Side-chain requirements of a minibinder against a Corynebacterium carrier domain

A surface that mixes exposed hydrocarbon with charged groups poses a chemical problem: a binder must cover the nonpolar side chains without stripping water from polar ones that it cannot pair with. The site studied here, on a carrier domain-containing protein from Corynebacterium, was of this kind, with methionine, isoleucine and phenylalanine displayed on helices beside acidic, basic and hydroxyl groups. Every structure and effect described below was computed, and no binding measurement was involved.

The target sequence was: MSLSPVELRADVAALLGVSVEALDDAAPLTDQGLDSMRLITLIEQWRAKGTEVDFFTISSLPCLRDWESYVCGEGSI

The starting binder, 81 residues long, was: SNEEEEAEELGLTPEERRRRERILKRRMEKFLRELLRERERGEIKSEEARRRKIFRFRRRLLREYPVHRDLINNFVRVALQ

The predicted pose of the binder on its target:
């Protein structure tokens, strides 16, 4: 199963405790409440759904826009 | 790089270096998962205690994986966030 951009945004919003509309696509996710424990929680949730995400790749990406490109981009179809 | 020179001095092929890197990445992720479970159970008494566990793990990994120190240090930076 692949993760859609809509599902990605919903999962991030739920993790951070905000509405999807409150997410800032270009701001660092660490400024929006992401920490290492939340990050590993999210990766484990995605693995349980069959979506493999490399912790070391995604943790290097600054914002949600980059996350969408990596998780849902060319390699996700 | 210094890590490539060190790998050659230790007799590590590129394939062996990549295999060790994959194992190392799995160990580091497992560490964070275990740390998350400990926090959920209320077993981490303070931020100071959490940081001490991370730095002890870092020391152990640097001893076992001398040619992957940049990966380890970058992981620790992320883990401390």

The binder met the target through its second and fourth helices. In each round, a script made one or two substitutions in the best design so far. Residues below belong to the binder unless assigned to the target.

In round 1, Glu29Arg and Ala79Tyr, introduced together, were predicted to impair binding severely. Glu29, on helix 2, had formed a salt bridge with target Arg47 and lain against target Phe55, while the backbone of Ala79, on helix 4, had hydrogen-bonded to target Ser36. The variant could not be placed reliably on the target. Charge repulsion and crowding by tyrosine were both plausible causes, but could not be separated.

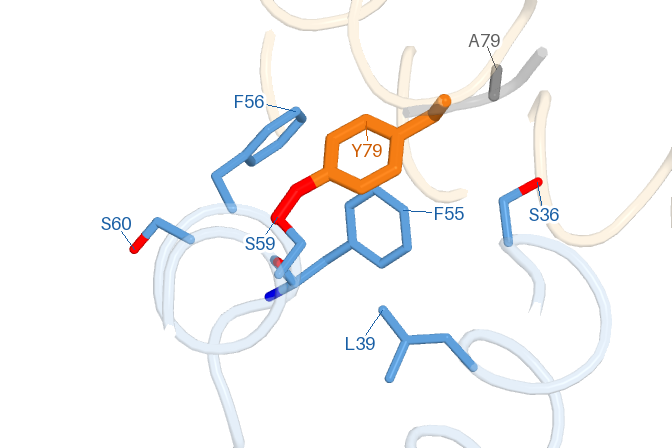
Ala79Tyr near target Ser36, Phe55 and Ser59, with the old side chain in gray, the new one in orange and target residues in blue. Dashes in these pictures mark polar contacts in a single prediction; a bond that most other predictions lack is treated as absent in the text.

In round 2, the Lys25Val variant was modelled as a much weaker binder than the starting design. Valine at this helix 2 position still touched target Phe56, as lysine had, but Arg33 lost contact with target Ile40, and Leu36 with target Thr41. A short, branched side chain may have altered how the helix was seated.

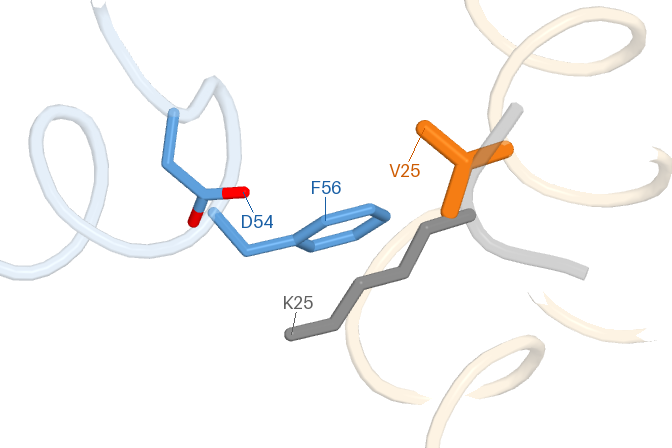
Lys25Val beside target Asp54 and Phe56.

Round 3 paired Leu71His with Val78Gln, which left the binder with far lower predicted affinity. On helix 4, Leu71 had rested on target Phe56, and Val78 on target Phe55 and Ser59. Histidine found no lasting partner, glutamine hydrogen-bonded to the serine, and Phe75 came away from target Phe55. The new bond apparently could not repay the lost nonpolar packing.

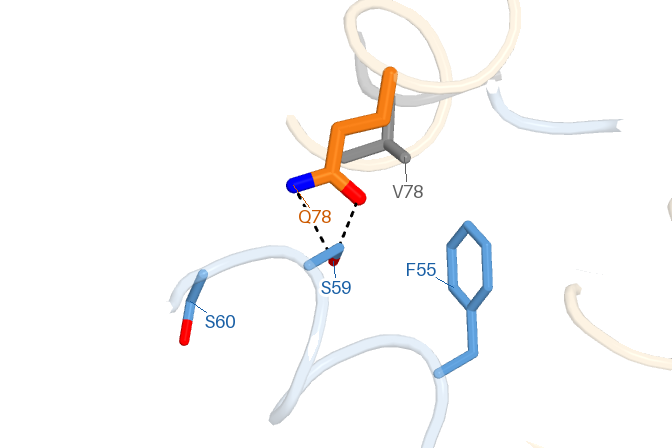
Val78Gln with target Phe55, Ser59 and Ser60.

Following Lys25Ala and Phe75Tyr in round 4, the binder was expected to bind far less tightly. Lys25 had met target Phe56, and Phe75 both target Phe55 and Phe56, but the variant yielded no trustworthy arrangement. Either truncating the lysine or burying a hydroxyl among aromatic rings could have been responsible.

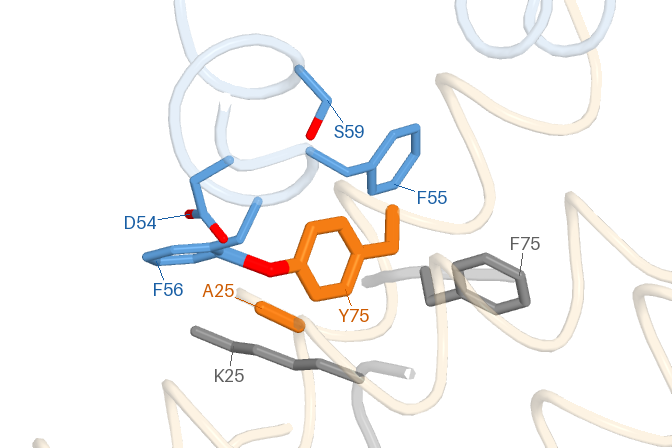
Phe75Tyr and Lys25Ala around target Phe55 and Phe56.

In round 5, Lys25Ile and Met28Ile shifted predicted binding sharply for the worse. Both original helix 2 residues had leaned on target Phe56, and the variant's binding geometry was uncertain. Isoleucine branches next to the backbone and may have followed the ring less readily than these flexible chains.

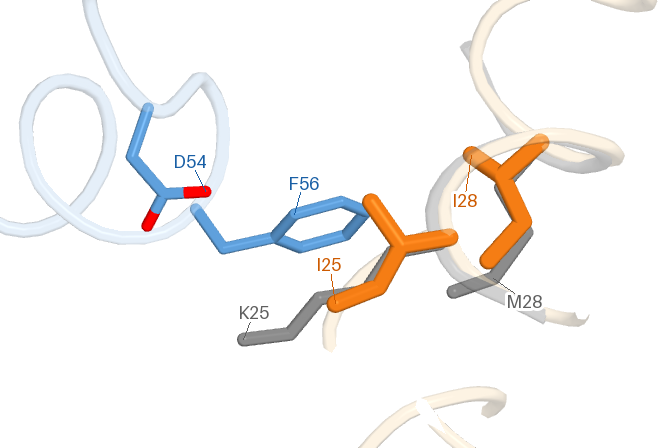
Lys25Ile and Met28Ile, laid onto the earlier design's pose, near target Asp54 and Phe56.

In round 6, Leu32Val greatly decreased the computed affinity. From the middle of the helix 2 binding face, Leu32 had bridged target Ile40 and Phe55. No dependable complex emerged with valine, which is one carbon smaller and perhaps could not span them.

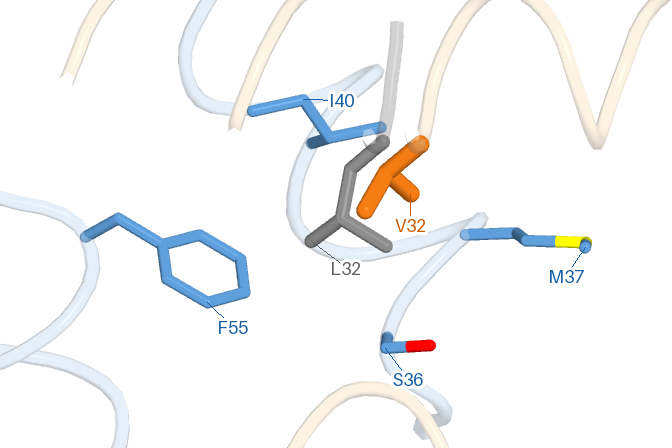
Leu32Val facing target Ser36, Met37, Ile40 and Phe55.

When introduced in round 7, Leu36Gln and Arg39Tyr impaired predicted binding, though less drastically. Further along helix 2, Leu36 had covered target Met37, Ile40 and Thr41, whereas glutamine kept only the methionine. Tyrosine did not maintain the contact of Arg39 with that same methionine. Poorer coverage of this largely nonpolar patch was a likely cause.

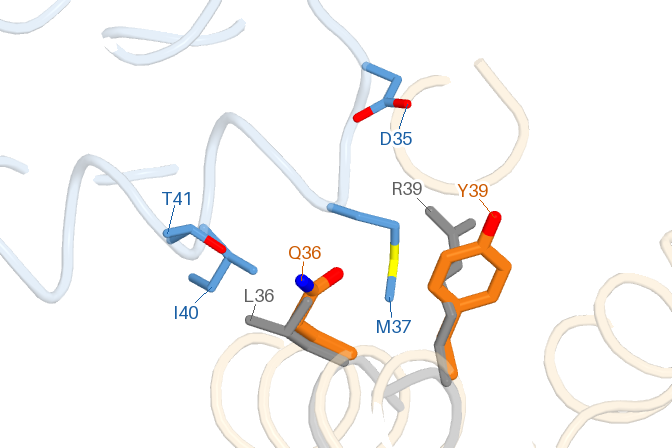
Leu36Gln and Arg39Tyr near target Met37, Ile40 and Thr41.

The Glu40Gln variant of round 8 was predicted to be a stronger binder and became the best design so far. Neither side chain at this helix 2 position steadily touched the target, so contacts did not explain the gain. Removing a negative charge might have eased long-range repulsion from a target that is acidic overall.

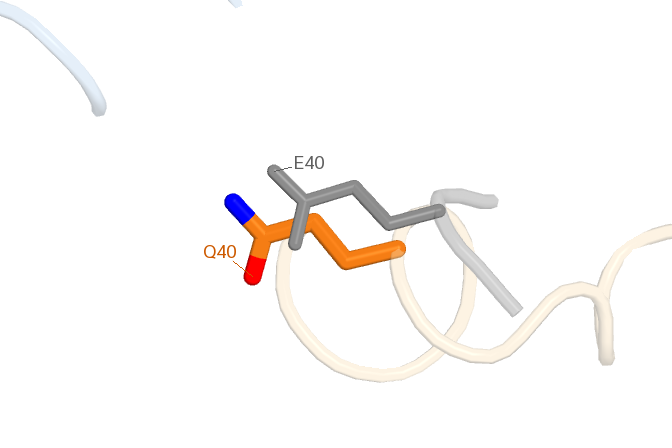
Glu40Gln, with no target residue near enough to be drawn.

In round 9, Leu32Phe left the modelled binder holding the target far less tightly. The ring retained the leucine's contacts with target Ile40 and Phe55 and also reached target Ser36 and Met37, but Leu36 lost its hold on that methionine. Together with the valine result, this suggested a space fitted to leucine, where extra bulk displaced a neighbor.

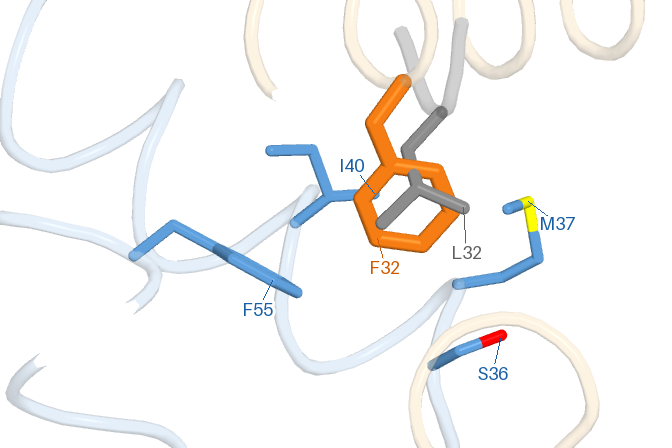
Leu32Phe among target Ser36, Met37, Ile40 and Phe55.

Following Arg39Val and Arg50Lys in round 10, the binder was expected to bind more tightly, and both substitutions were carried forward. Valine only grazed target Met37, against which arginine had packed, and lysine on helix 3 gave up a marginal contact with target Ser36. Elsewhere, Glu29 gained a hydrogen bond to the backbone of target Phe55. A small resettling of the interface may have helped, but neither substitution could be credited alone.

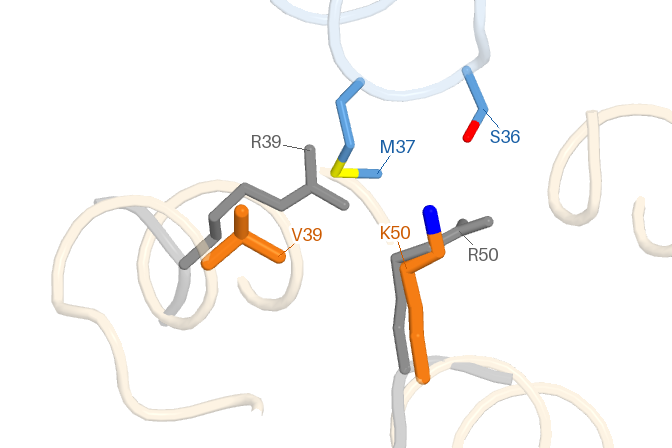
Arg39Val and Arg50Lys with target Ser36 and Met37.

Lys25Tyr, placed in the best design so far in round 11, shifted predicted binding very unfavorably. Lysine had lain along target Phe56, whereas the tyrosine variant had no well-defined placement. A rigid ring was apparently a poor replacement for a flexible chain, even beside an aromatic partner.

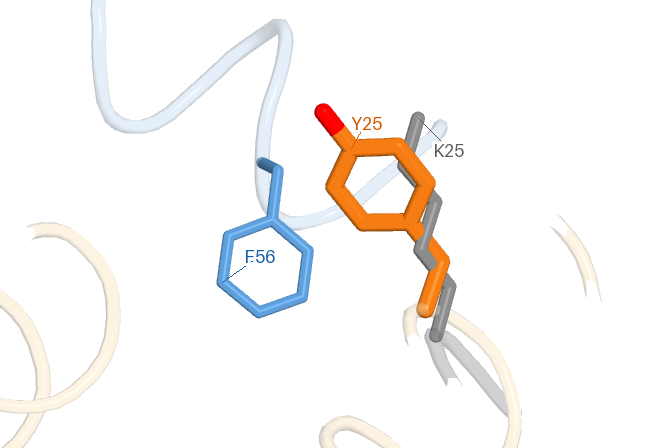
Lys25Tyr next to target Phe56.

In round 12, Leu36Ser and Ala79Thr greatly decreased the computed affinity. Serine kept target Met37 but lost target Ile40 and Thr41. Threonine merely brushed target Ser36, and the hydrogen bonds to that residue from the backbone at positions 79 and 81 disappeared. Val78 also left target Ser59. New contacts of Leu32 with target Ser36 and Val39 with target Met37 evidently did not offset losses along both helices.

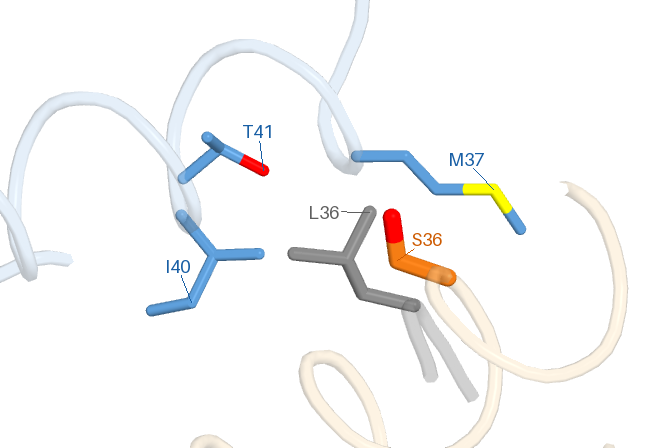
Leu36Ser opposite target Met37, Ile40 and Thr41.

Introduced together in round 13, Glu29Tyr and Arg33Val improved predicted binding and were both retained. Glu29 had paired with target Arg47 and contacted target Phe55 and Phe56, but sat near the like-charged target Asp54. Tyrosine gave up the salt bridge and backbone hydrogen bond, packing against target Ile40, Ile43 and Phe55 and hydrogen-bonding to target Glu44. One helical turn away, Arg33 had touched target Ile40 and Glu44 while lying close to target Arg47; valine kept only the glutamate contact. The pair plausibly relieved repulsion while burying more nonpolar surface.

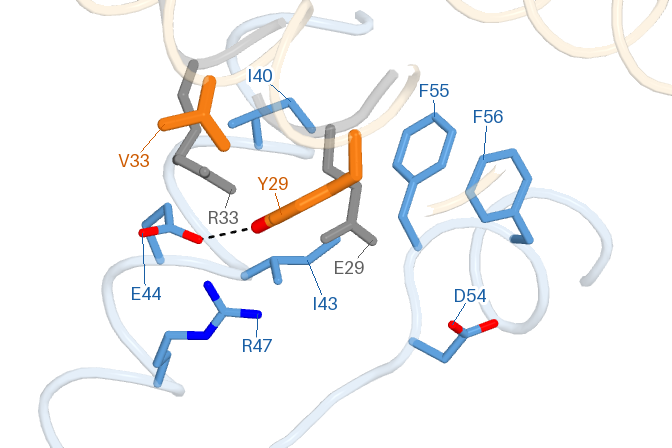
Glu29Tyr and Arg33Val with target Ile40, Ile43, Glu44, Arg47 and Phe55.

In round 14, the Lys25Met variant was about equal to the best design so far in predicted binding, and lysine was kept. Methionine lay against target Phe56 just as lysine had. Set beside the other replacements here, this implied that a long, unbranched chain mattered more than a positive charge.

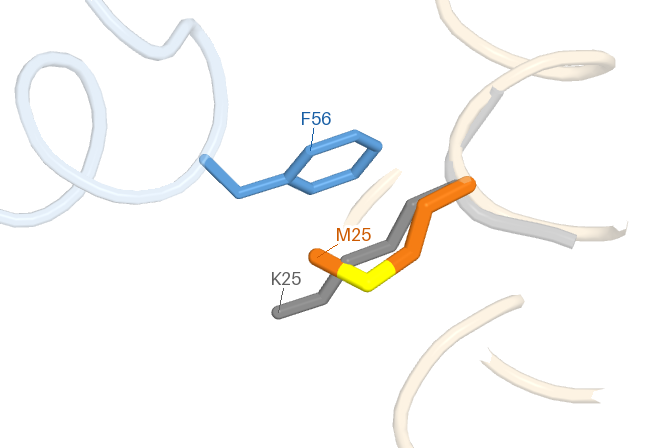
Lys25Met beside target Phe56.

In round 15, Val78Asn and Ala79Tyr left the binder with much weaker predicted binding. Asparagine lost the valine's contacts with target Phe55 and Ser59. Tyrosine took these up and hydrogen-bonded to the serine, but the backbone bond to target Ser36 was gone. The binder shifted, separating Tyr29 from target Ile43 and Leu35 from target Met37, and moving Val33 from target Glu44 to target Ile40. The change on helix 4 thus seemed to unsettle helix 2 as well.

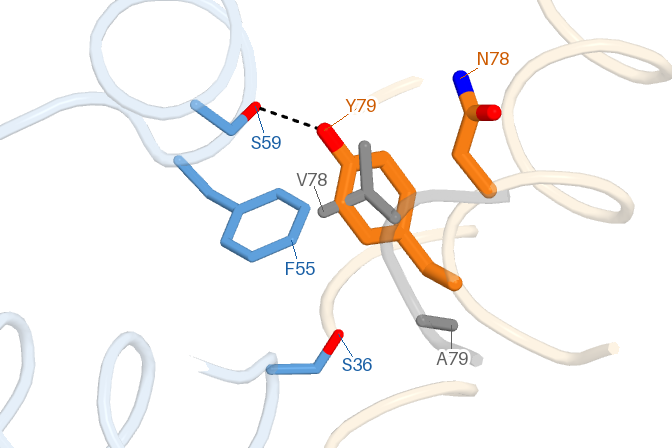
Ala79Tyr and Val78Asn near target Ser36, Phe55 and Ser59.

Following Tyr29Glu and Asp70Ser in round 16, the binder was expected to bind less tightly. Glutamate restored the salt bridge with target Arg47 and still touched target Phe55, but forfeited the tyrosine's contacts with target Ile40, Ile43 and Glu44. Position 70, on helix 4, had no stable target partner before or after, making position 29 the likelier cause.

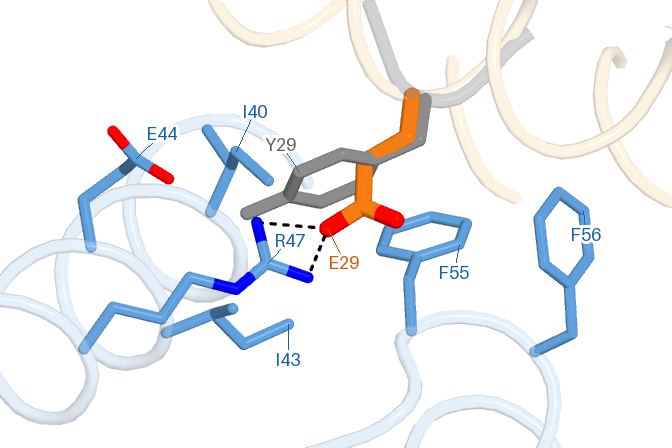
Tyr29Glu with target Ile40, Ile43, Glu44, Arg47 and Phe55.

In round 17, Tyr29Glu alone shifted predicted binding unfavorably. The same contacts were exchanged, and Val33 picked up target Ile40, as it had in round 16, without making up the loss. This isolated the contribution of Tyr29: with valine at position 33, its packing and hydrogen bond appeared to be worth more than the salt bridge.

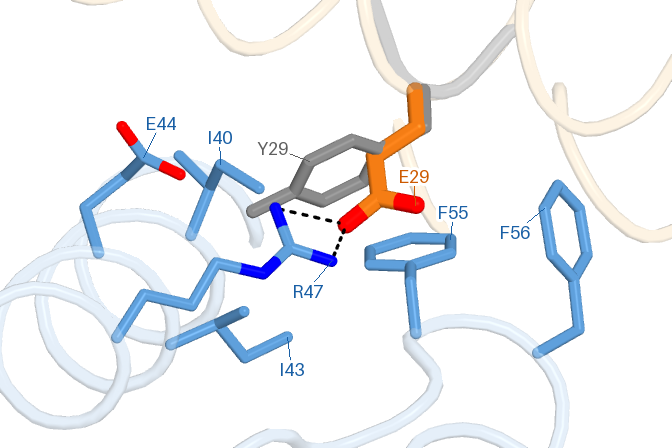
Tyr29Glu as a single substitution, facing target Ile40, Ile43, Glu44, Arg47 and Phe55.

The best design overall was that of round 13, which carried Glu29Tyr, Arg33Val, Arg39Val, Glu40Gln and Arg50Lys. Its interface was modelled with confidence, and its predicted binding was far better than that of the starting design.

Its sequence was: SNEEEEAEELGLTPEERRRRERILKRRMYKFLVELLREVQRGEIKSEEAKRRKIFRFRRRLLREYPVHRDLINNFVRVALQ

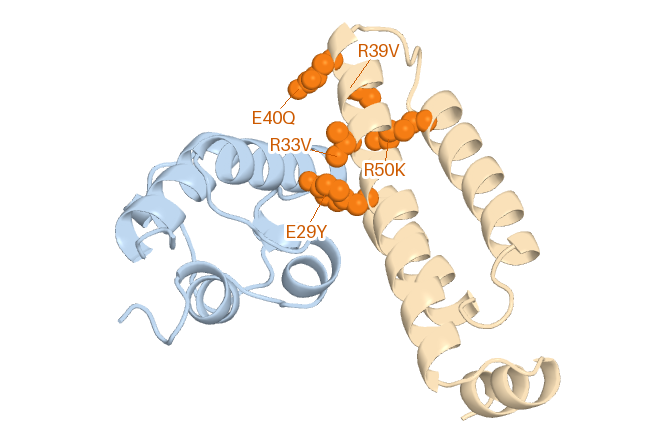
The whole final complex, with the target in pale blue, the binder in pale orange and side chains that differ from the start as orange spheres.

Taken together, the predictions favored a closely fitted, largely nonpolar binding face. Target Phe55 and Phe56 were best covered by a long, unbranched lysine or methionine at position 25, along with Met28, Leu71, Phe75 and Val78, although these latter residues were only changed in pairs. Position 29 favored tyrosine, which combined ring packing with a hydrogen bond to target Glu44, and position 32 favored leucine over both a smaller and a larger side chain. Leu35 and Leu36 covered the patch around target Met37, while a small Ala79 accompanied the backbone hydrogen bonds to target Ser36. At the margin, neutral residues at positions 33, 39 and 40 featured in the preferred designs, with only Gln40 shown to help alone. The predictions argued against branched or aromatic residues at position 25 and, on the evidence of paired substitutions, against polar residues at positions 36, 71 and 78 and added bulk at position 79.